Interviewer: The target is a PDZ domain-containing protein from Bacillales: NAVIAAYQKAGKQVKYSFNGIFASSVVSDMPAKGKIEVGDKIISADGKTYESAEKLIDYISSKKAGEKVTFHIERDTKEKTVVIVLKSFPDDPKRAGIGVALYTDRNVKV

The starting antibody Fv, numbered sequentially along each chain, is: VH: EVKLVESGGGLVKPGGSLKLSCTASGITSSSPLMSWVRQIPEKRLEWVASILYNGRAFYPDSVKGRFTISRDNVRNILYLQMSSLRSEDTALYYCARLGDVDYWGQGTLVTVSS VL: DIVMTQAAFSNPVTLGTSASISCRSTKSINNYYYFSLLYWYLQKPGQSPQLLIYQNRYLASGVPDRFSSSGSGTDFTLRISRVEAEDVGVYYCAQQYELRFTFGGGTKLEIK

Modelled complex:
């Protein structure tokens, strides 16, 4: 981002506003398929909000295959609740997840 | 059958503006992400805009501030408002739904020339 | 942001043999440590692009299993076994990290 790069080059602090955590991709063979869609906003997981996609991923990653996570999401301006049971990843069976790429949406404040 | 049809291309002078439209038919559920992708003749594909169903839009730096993507979810029409056009914006512009099932239109040609 | 790099031409191949097409990204496009947001498209002459492989793993509907993709992180390879005349065209890799797409420059498949 050109604005961010210019501020960092000048040694200025960059500030952000938090807009939410959003799903950017859903893996076909994983449990989120059919329950979470690209563009969904993740409001909370198991009743807790998170400040970043990384923190939310940390929480999900702390759970084991067969455990549930209850998500409160927003889709098309409507709030929904979805329950997703974690599954082992095919390429790394020691780890479990729901199969969704998440990102943190922020606006740059200066 | 999903069908995407672009329109609104044409010849425009540098610095000018043009609005492209894409009509989608055959979509049985809301499409969460729609995109515009352009192709300079016989050269590479370049993504130029995407928009989520809720109106959140994304752009590469090359067009940010000059192009605005929008959508009419009731009529299933996708738009690209282009302004401050440059010769390097000359391309065939595709309307697309990208993802694990993709759909592409046939493209509408935009020529920016003095 | 992320740049996807491809050679403009493949090594020429004889019909019925295998071809490989490489793609490299400037940053890792793995997400969640378990899959890459890497896509392969084919554009045949005079046609719109068509999806071949999504998420570096899955064949798009109607794509024969002689197409496959391998690699992770920053280095990816599309393999076409038993190349047919209808496979002629330009192959593009693309990434979708954080809902931002970037396409490689395309690799033209050459047949001897």
């Amino acid at each position: 981002n050109a604005v961010i790069a210019a501020y960092q080059k000048a040694g200025k602090q960059v500030k952000y506003s938090f807009n939410g955590i959003f799903a950017s991709s859903v893996v076909s063979d994983m449990p989120a398929k059919g329950k979470i869609e690209v563009g969904d906003k993740i409001i909370s997981a198991d009743g807790k909000t998170y400040e970043s996609a990384e923190k939310l991923i940390d929480y999900i990653s702390s759970k084991k295959a067969g455990e549930k996570v209850t998500f409160h999401i927003e889709r098309d301006t409507k709030e929904k609740t979805v329950v997703i049971v974690l599954k082992s990843f095919p390429d790394d069976p020691k780890r479990a997840g729901i199969g969704v790429a998440l990102y943190t949406d922020r606006n740059v404040k200066v | 059958e999903v069908k995407l049809v672009e329109s609104g291309g044409g010849l425009v002078k540098p610095g000018g503006s043009l609005k492209l439209s894409c009509t989608a038919s055959g979509i049985t559920s809301s499409s969460p992400l729609m995109s515009w992708v352009r192709q300079i003749p016989e050269k590479r594909l370049e993504w130029v805009a995407s928009i989520l169903y809720n109106g959140r839009a994304f752009y590469p730096d090359s067009v940010k501030g000059r192009f605005t993507i929008s959508r009419d979810n009731v009529r299933n029409i996708l738009y690209l408002q282009m302004s401050s056009l440059r010769s390097e914006d000359t391309a065939l512009y595709y309307c697309a739904r990208l993802g694990d099932v993709d759909y592409w239109g046939q493209g509408t040609l935009v020529t920016v020339s003095s | 942001d992320i740049v996807m790099t491809q050679a403009a031409f493949s090594n020429p191949v004889t019909l019925g043999t295998s071809a490989s097409i490489s793609c490299r990204s400037t940053k890792s496009i793995n997400n969640y440590y378990y899959f890459s947001l890497l896509y392969w498209y084919l554009q045949k002459p005079g046609q719109s692009p068509q999806l071949l492989i999504y998420q570096n793993r899955y064949l798009a509907s109607g794509v024969p299993d002689r197409f496959s993709s391998s690699g992770s992180g920053t280095d990816f390879t599309l393999r076409i076994s038993r190349v047919e005349a209808e496979d002629v065209g330009v192959y593009y890799c693309a990434q979708q990290y954080e809902l931002r797409f970037t396409f490689g420059g395309g690799t033209k498949l050459e047949i001897k």

Designer: Every effect here comes from scoring a predicted interface, so structures and outcomes are computed, not measured.

Interviewer: What does round one's heavy-chain Leu52→Asn/Asp100→Trp with light-chain Arg57→Lys do?

Designer: Leu52 touches target Gly39, while Asp100 and Arg57 form salt bridges with target Lys33 and Asp91. Predicted affinity falls sharply. No reliable pose emerges, though trading a paired charge for bulky tryptophan may contribute.

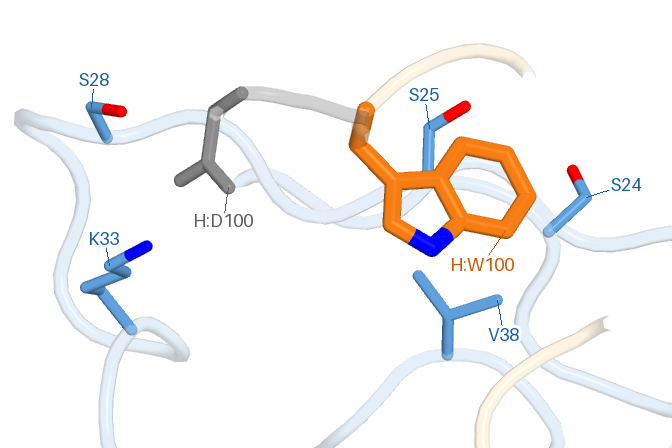
Heavy-chain Asp100→Trp near target Ser28 and Lys33, with the old side chain gray, the new orange and the target blue. Only one of the repeated predictions is pictured each time, with dashes for its possible hydrogen bonds; the text goes by what most predictions agree on, which may be fewer bonds.

Interviewer: And heavy-chain Arg56→Phe/Asp100→Asn with light-chain Glu98→Arg/Leu99→Ala?

Designer: Arg56 and Asp100 pair with target Asp105 and Lys33; both light-chain residues meet target Tyr103. Computed binding goes far down. The pose is uncertain, but removing two salt bridges is a plausible cause.

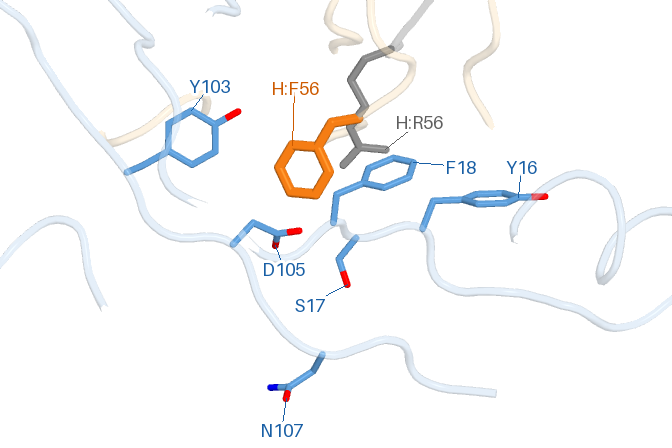
Heavy-chain Arg56→Phe near target Tyr103 and Asp105.

Interviewer: What about heavy-chain Tyr53→Arg?

Designer: The tyrosine rests against target Asp76. Predicted affinity rises greatly, making this the reference. The pose shifts, and arginine bridges to target Glu37 and Asp76, which probably outweighs repulsion from nearby target Arg75.

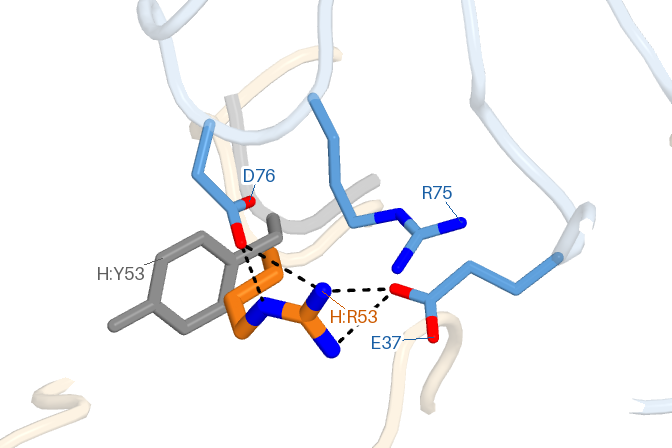
Heavy-chain Tyr53→Arg beside target Glu37, Arg75 and Asp76.

Interviewer: Round four combines heavy-chain Leu52→Arg with light-chain Tyr32→Phe/Tyr33→Trp.

Designer: On the target, Leu52 touches Gly39, Tyr32 meets Glu54 and Ile57, and Tyr33 meets Phe89 and Gly97. The combination is expected to reduce affinity greatly. Arginine reaches target Phe22, phenylalanine keeps only Ile57, and tryptophan finds no stable partner, suggesting the larger side chains fit poorly.

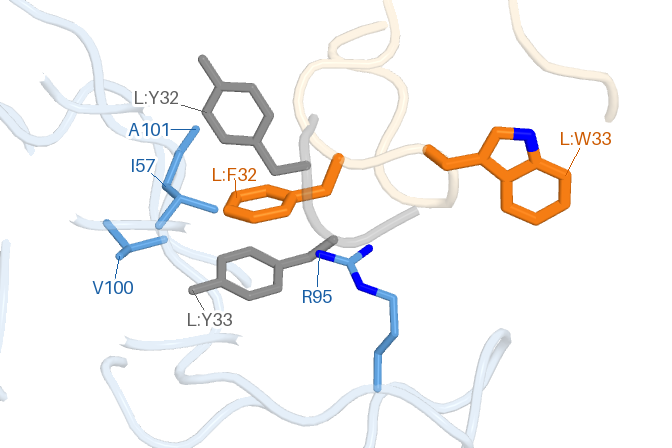
Light-chain Tyr32→Phe/Tyr33→Trp near target Ile57 and Arg95, with the old binder overlaid on the new pose.

Interviewer: How about heavy-chain Phe58→Arg/Asp100→Gln with light-chain Leu37→Trp/Gln55→Ile?

Designer: Phe58 grazes target Tyr103, Asp100 pairs with target Lys33, Leu37 touches target Ala101, and Gln55 hydrogen-bonds to target Ser25 and Val26. Computed binding goes down. Trp37 packs more broadly and Gln100 bonds to the target backbone, but apparently neither repays the lost salt bridge and Gln55 hydrogen bonds.

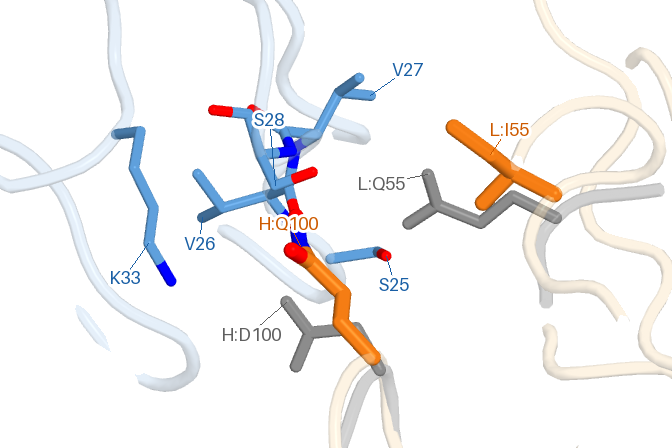
Heavy-chain Asp100→Gln and light-chain Gln55→Ile near target Ser25, Val26 and Lys33.

Interviewer: And light-chain Tyr34→Ile?

Designer: Tyr34 packs against and hydrogen-bonds to target Arg95. The edit is predicted to be harmless, and the reference stays. Isoleucine instead contacts target Phe89 and Asp91, perhaps an even trade.

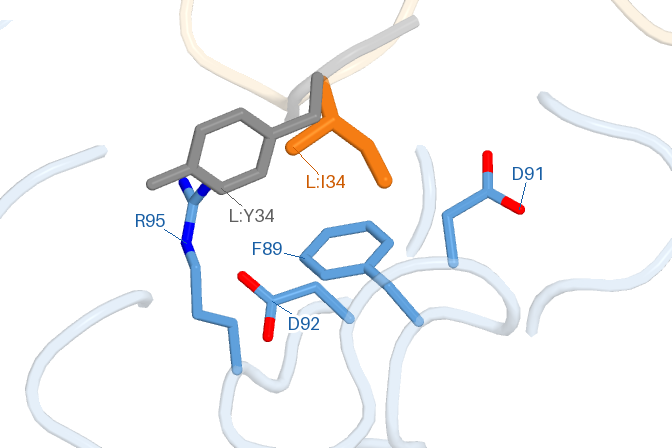
Light-chain Tyr34→Ile among target Phe89, Asp91 and Arg95.

Interviewer: Round seven brings heavy-chain Arg53→Lys/Asp100→Glu with light-chain Tyr32→Ser.

Designer: Arg53 pairs with target Glu37 and Asp76, Asp100 with target Lys33, and Tyr32 lies on target Glu54 and Ile57. Predicted affinity falls. The salt bridges survive, but serine loses touch with that target helix and lysine packs less on Asp76, so reduced packing may be responsible.

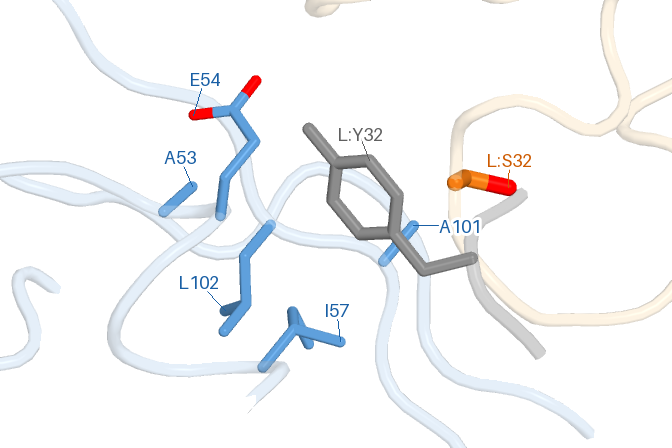
Light-chain Tyr32→Ser near target Glu54 and Ile57.

Interviewer: What follows from heavy-chain Pro32→Tyr/Arg53→Asn with light-chain Tyr54→Thr?

Designer: Pro32 touches target Glu37 and Val38, Arg53 holds the acidic pair, and Tyr54, in the framework, hydrogen-bonds to target Ser28. Computed binding goes down steeply. Asparagine only brushes target Asp76, the other replacements make no lasting contact, and the bridge to target Lys33 disappears. These losses probably add up.

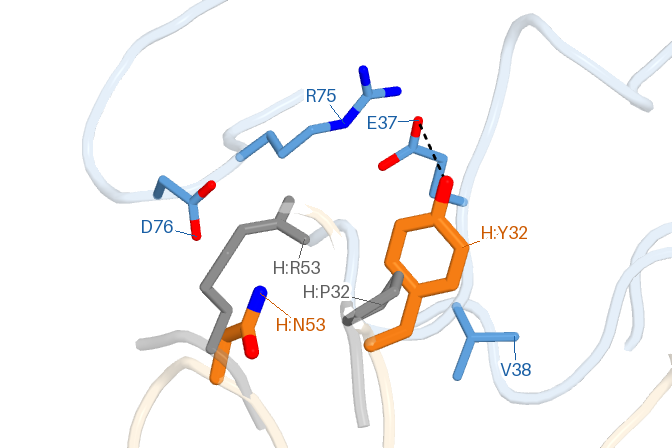
Heavy-chain Pro32→Tyr/Arg53→Asn near target Glu37, Val38 and Asp76.

Interviewer: And heavy-chain Arg53→Asn/Phe58→Met with light-chain Leu37→Ile?

Designer: Besides Arg53's bridges, this involves Phe58's faint contact with target Tyr103 and Leu37's packing on target Ala101. It is predicted to be very harmful. Isoleucine keeps its contact, methionine disengages, and asparagine touches target Asp76 without a charge. The missing bridges seem the likeliest cause.

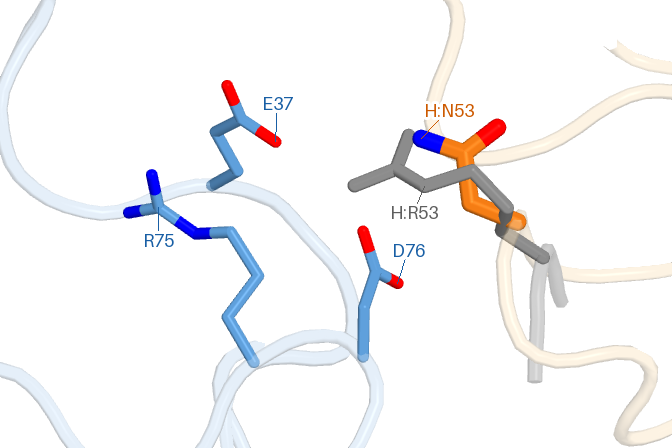
Heavy-chain Arg53→Asn beside target Glu37 and Asp76.

Interviewer: What does light-chain Tyr32→Met do?

Designer: The ring covers target Glu54 and Ile57. Predicted affinity holds about level, leaving the reference unchanged. Methionine keeps the Glu54 contact, so an aromatic ring seems unnecessary here.

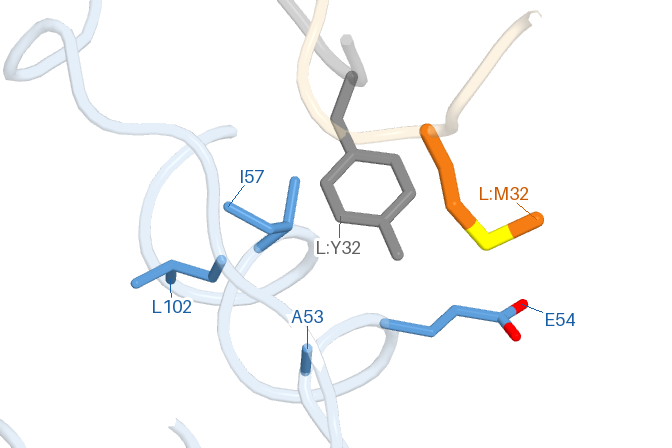
Light-chain Tyr32→Met near target Glu54 and Ile57.

Interviewer: Round eleven has heavy-chain Leu33→Val with light-chain Tyr33→Arg/Arg57→Tyr/Tyr58→Ile.

Designer: On the target, Leu33 skims Val38, Tyr33 meets Phe89 and Gly97, Arg57 pairs with Asp91, and Tyr58 bonds to Ser28's backbone. This set is expected to reduce affinity. Arg33 gains bridges to target Glu54 and Asp58, but losing the Asp91 bridge and the backbone bond may cost more.

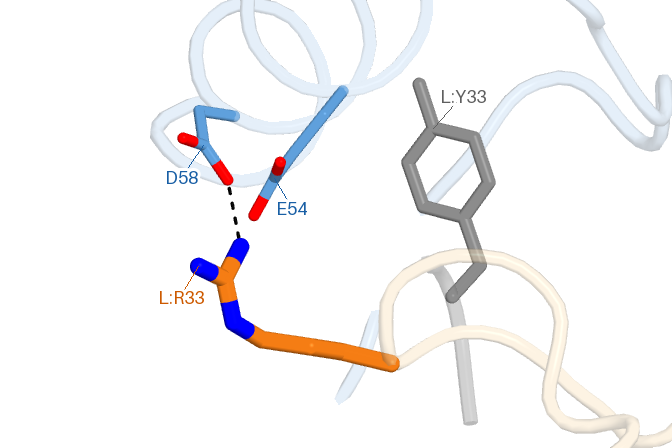
Light-chain Tyr33→Arg near target Glu54 and Asp58, with the old binder overlaid on the new pose.

Interviewer: How about heavy-chain Pro32→His/Arg53→Ala with light-chain Phe35→Val/Leu99→Pro?

Designer: Both heavy-chain residues engage target Glu37, Phe35 touches target Val27, and Leu99 meets target Ser24 and Tyr103. Predicted affinity falls a long way. Without a dependable pose, contacts cannot explain it, although alanine cannot form Arg53's bridges.

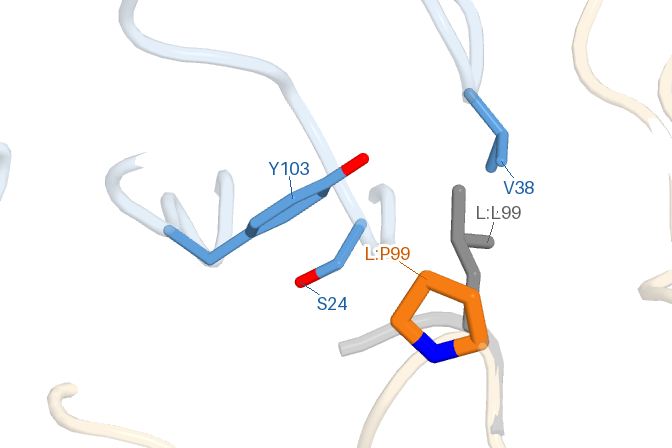
Light-chain Leu99→Pro near target Ser24 and Tyr103.

Interviewer: And light-chain Tyr32→Arg/Tyr34→Gly/Leu99→Ile?

Designer: Tyr32 sits on the target helix, Tyr34 on target Arg95, and Leu99 on target Ser24 and Tyr103. Computed binding goes up, and this becomes the reference. Arg32 retains target Ile57 and bridges to target Asp58, while Ile99 keeps leucine's partners. Light-chain Tyr33 and Phe35 gain packing, perhaps because glycine lets the loop settle, though no edit is isolated.

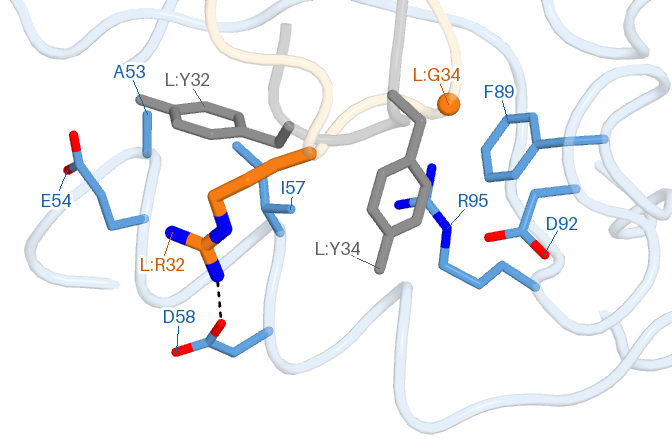
Light-chain Tyr32→Arg/Tyr34→Gly near target Ile57, Asp58 and Arg95.

Interviewer: Round fourteen pairs heavy-chain Pro32→Leu/Arg56→Lys with light-chain Phe35→His.

Designer: Pro32 touches target Glu37, Arg56 bridges to target Asp105, and Phe35 now covers target Val27, Gly99, Val100 and Ala101. The edits are predicted to be strongly harmful. No trustworthy pose results, but polar histidine may suit that hydrophobic patch poorly.

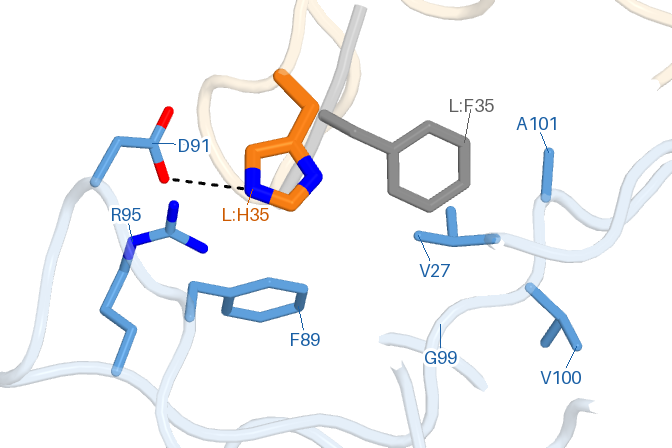
Light-chain Phe35→His near target Val27, Val100 and Ala101.

Interviewer: What about light-chain Ile29→Leu/Asn31→Glu/Gln96→Glu/Phe101→Trp?

Designer: Ile29 and Phe101 lack consistent target contacts. Asn31's backbone bonds to target Arg95, and Gln96 to target Ser24's backbone. The set is expected to enhance affinity and becomes the reference. Glu31 keeps its bond, Glu96 bonds to target Ser25, and light-chain Asn30 and Tyr33 gain backbone bonds to Arg95. Other bonds vanish, so a better-seated loop is only a tentative explanation.

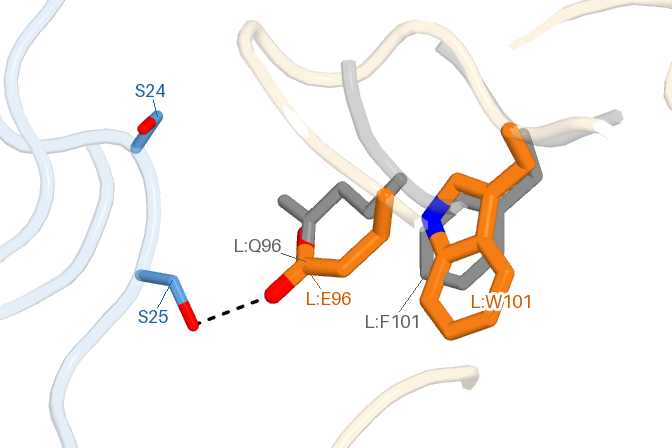
Light-chain Gln96→Glu/Phe101→Trp with target Ser24 and Ser25.

Interviewer: And light-chain Tyr54→Phe/Arg57→Trp/Glu96→Asp?

Designer: Tyr54 and Glu96 hydrogen-bond to target Ser28 and Ser25, and Arg57 pairs with target Asp91. Predicted affinity falls. Both new rings still pack, while the shorter aspartate hardly reaches the target. Packing apparently cannot replace those polar interactions.

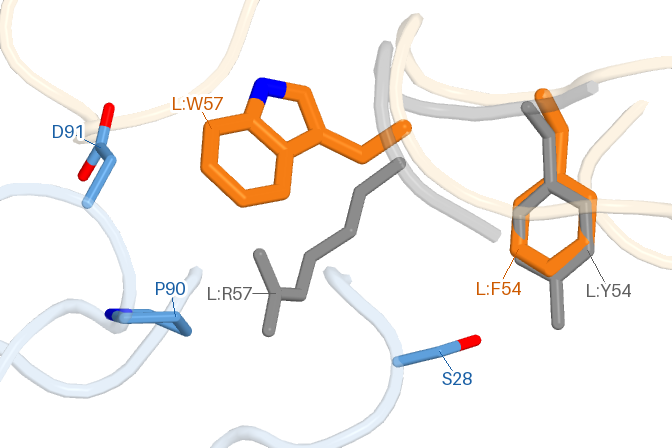
Light-chain Tyr54→Phe/Arg57→Trp near target Ser28, Pro90 and Asp91.

Interviewer: Which design is best overall?

Designer: The one carrying heavy-chain Tyr53→Arg and light-chain Ile29→Leu/Asn31→Glu/Tyr32→Arg/Tyr34→Gly/Gln96→Glu/Leu99→Ile/Phe101→Trp. Its interface is confidently modelled, with predicted affinity far above the start: VH: EVKLVESGGGLVKPGGSLKLSCTASGITSSSPLMSWVRQIPEKRLEWVASILRNGRAFYPDSVKGRFTISRDNVRNILYLQMSSLRSEDTALYYCARLGDVDYWGQGTLVTVSS VL: DIVMTQAAFSNPVTLGTSASISCRSTKSLNERYGFSLLYWYLQKPGQSPQLLIYQNRYLASGVPDRFSSSGSGTDFTLRISRVEAEDVGVYYCAQEYEIRWTFGGGTKLEIK

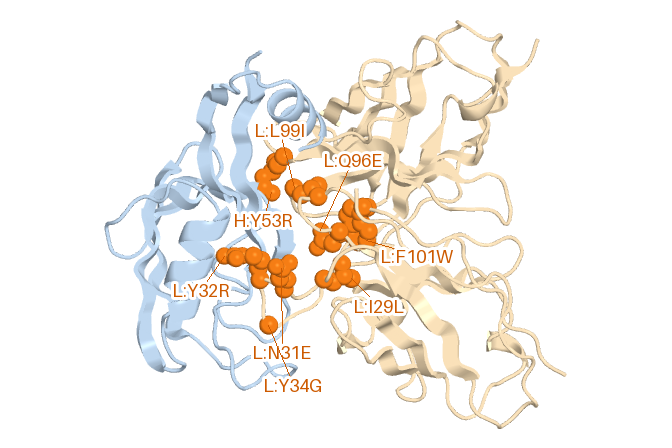
The final complex, target pale blue and binder pale orange, with changed side chains as orange spheres.

Interviewer: What does this target want from a binder?

Designer: The predictions favor arginines facing its acidic residues. Heavy-chain Arg53 against target Glu37 and Asp76 has the clearest support. Evidence from combined edits also favors heavy-chain Arg56 at target Asp105, light-chain Arg32 at target Asp58 and light-chain Arg57 at target Asp91, plus an acid at heavy-chain 100 for target Lys33.

They also favor hydrophobic light-chain Phe35 over target Val27 and Val100, and hydrogen-bonding side chains at light-chain 54, 55, 58 and 96 along target Ser25 to Ser28. They argue against trading salt bridges or hydrogen bonds for bulk, or shortening side chains that must reach a partner.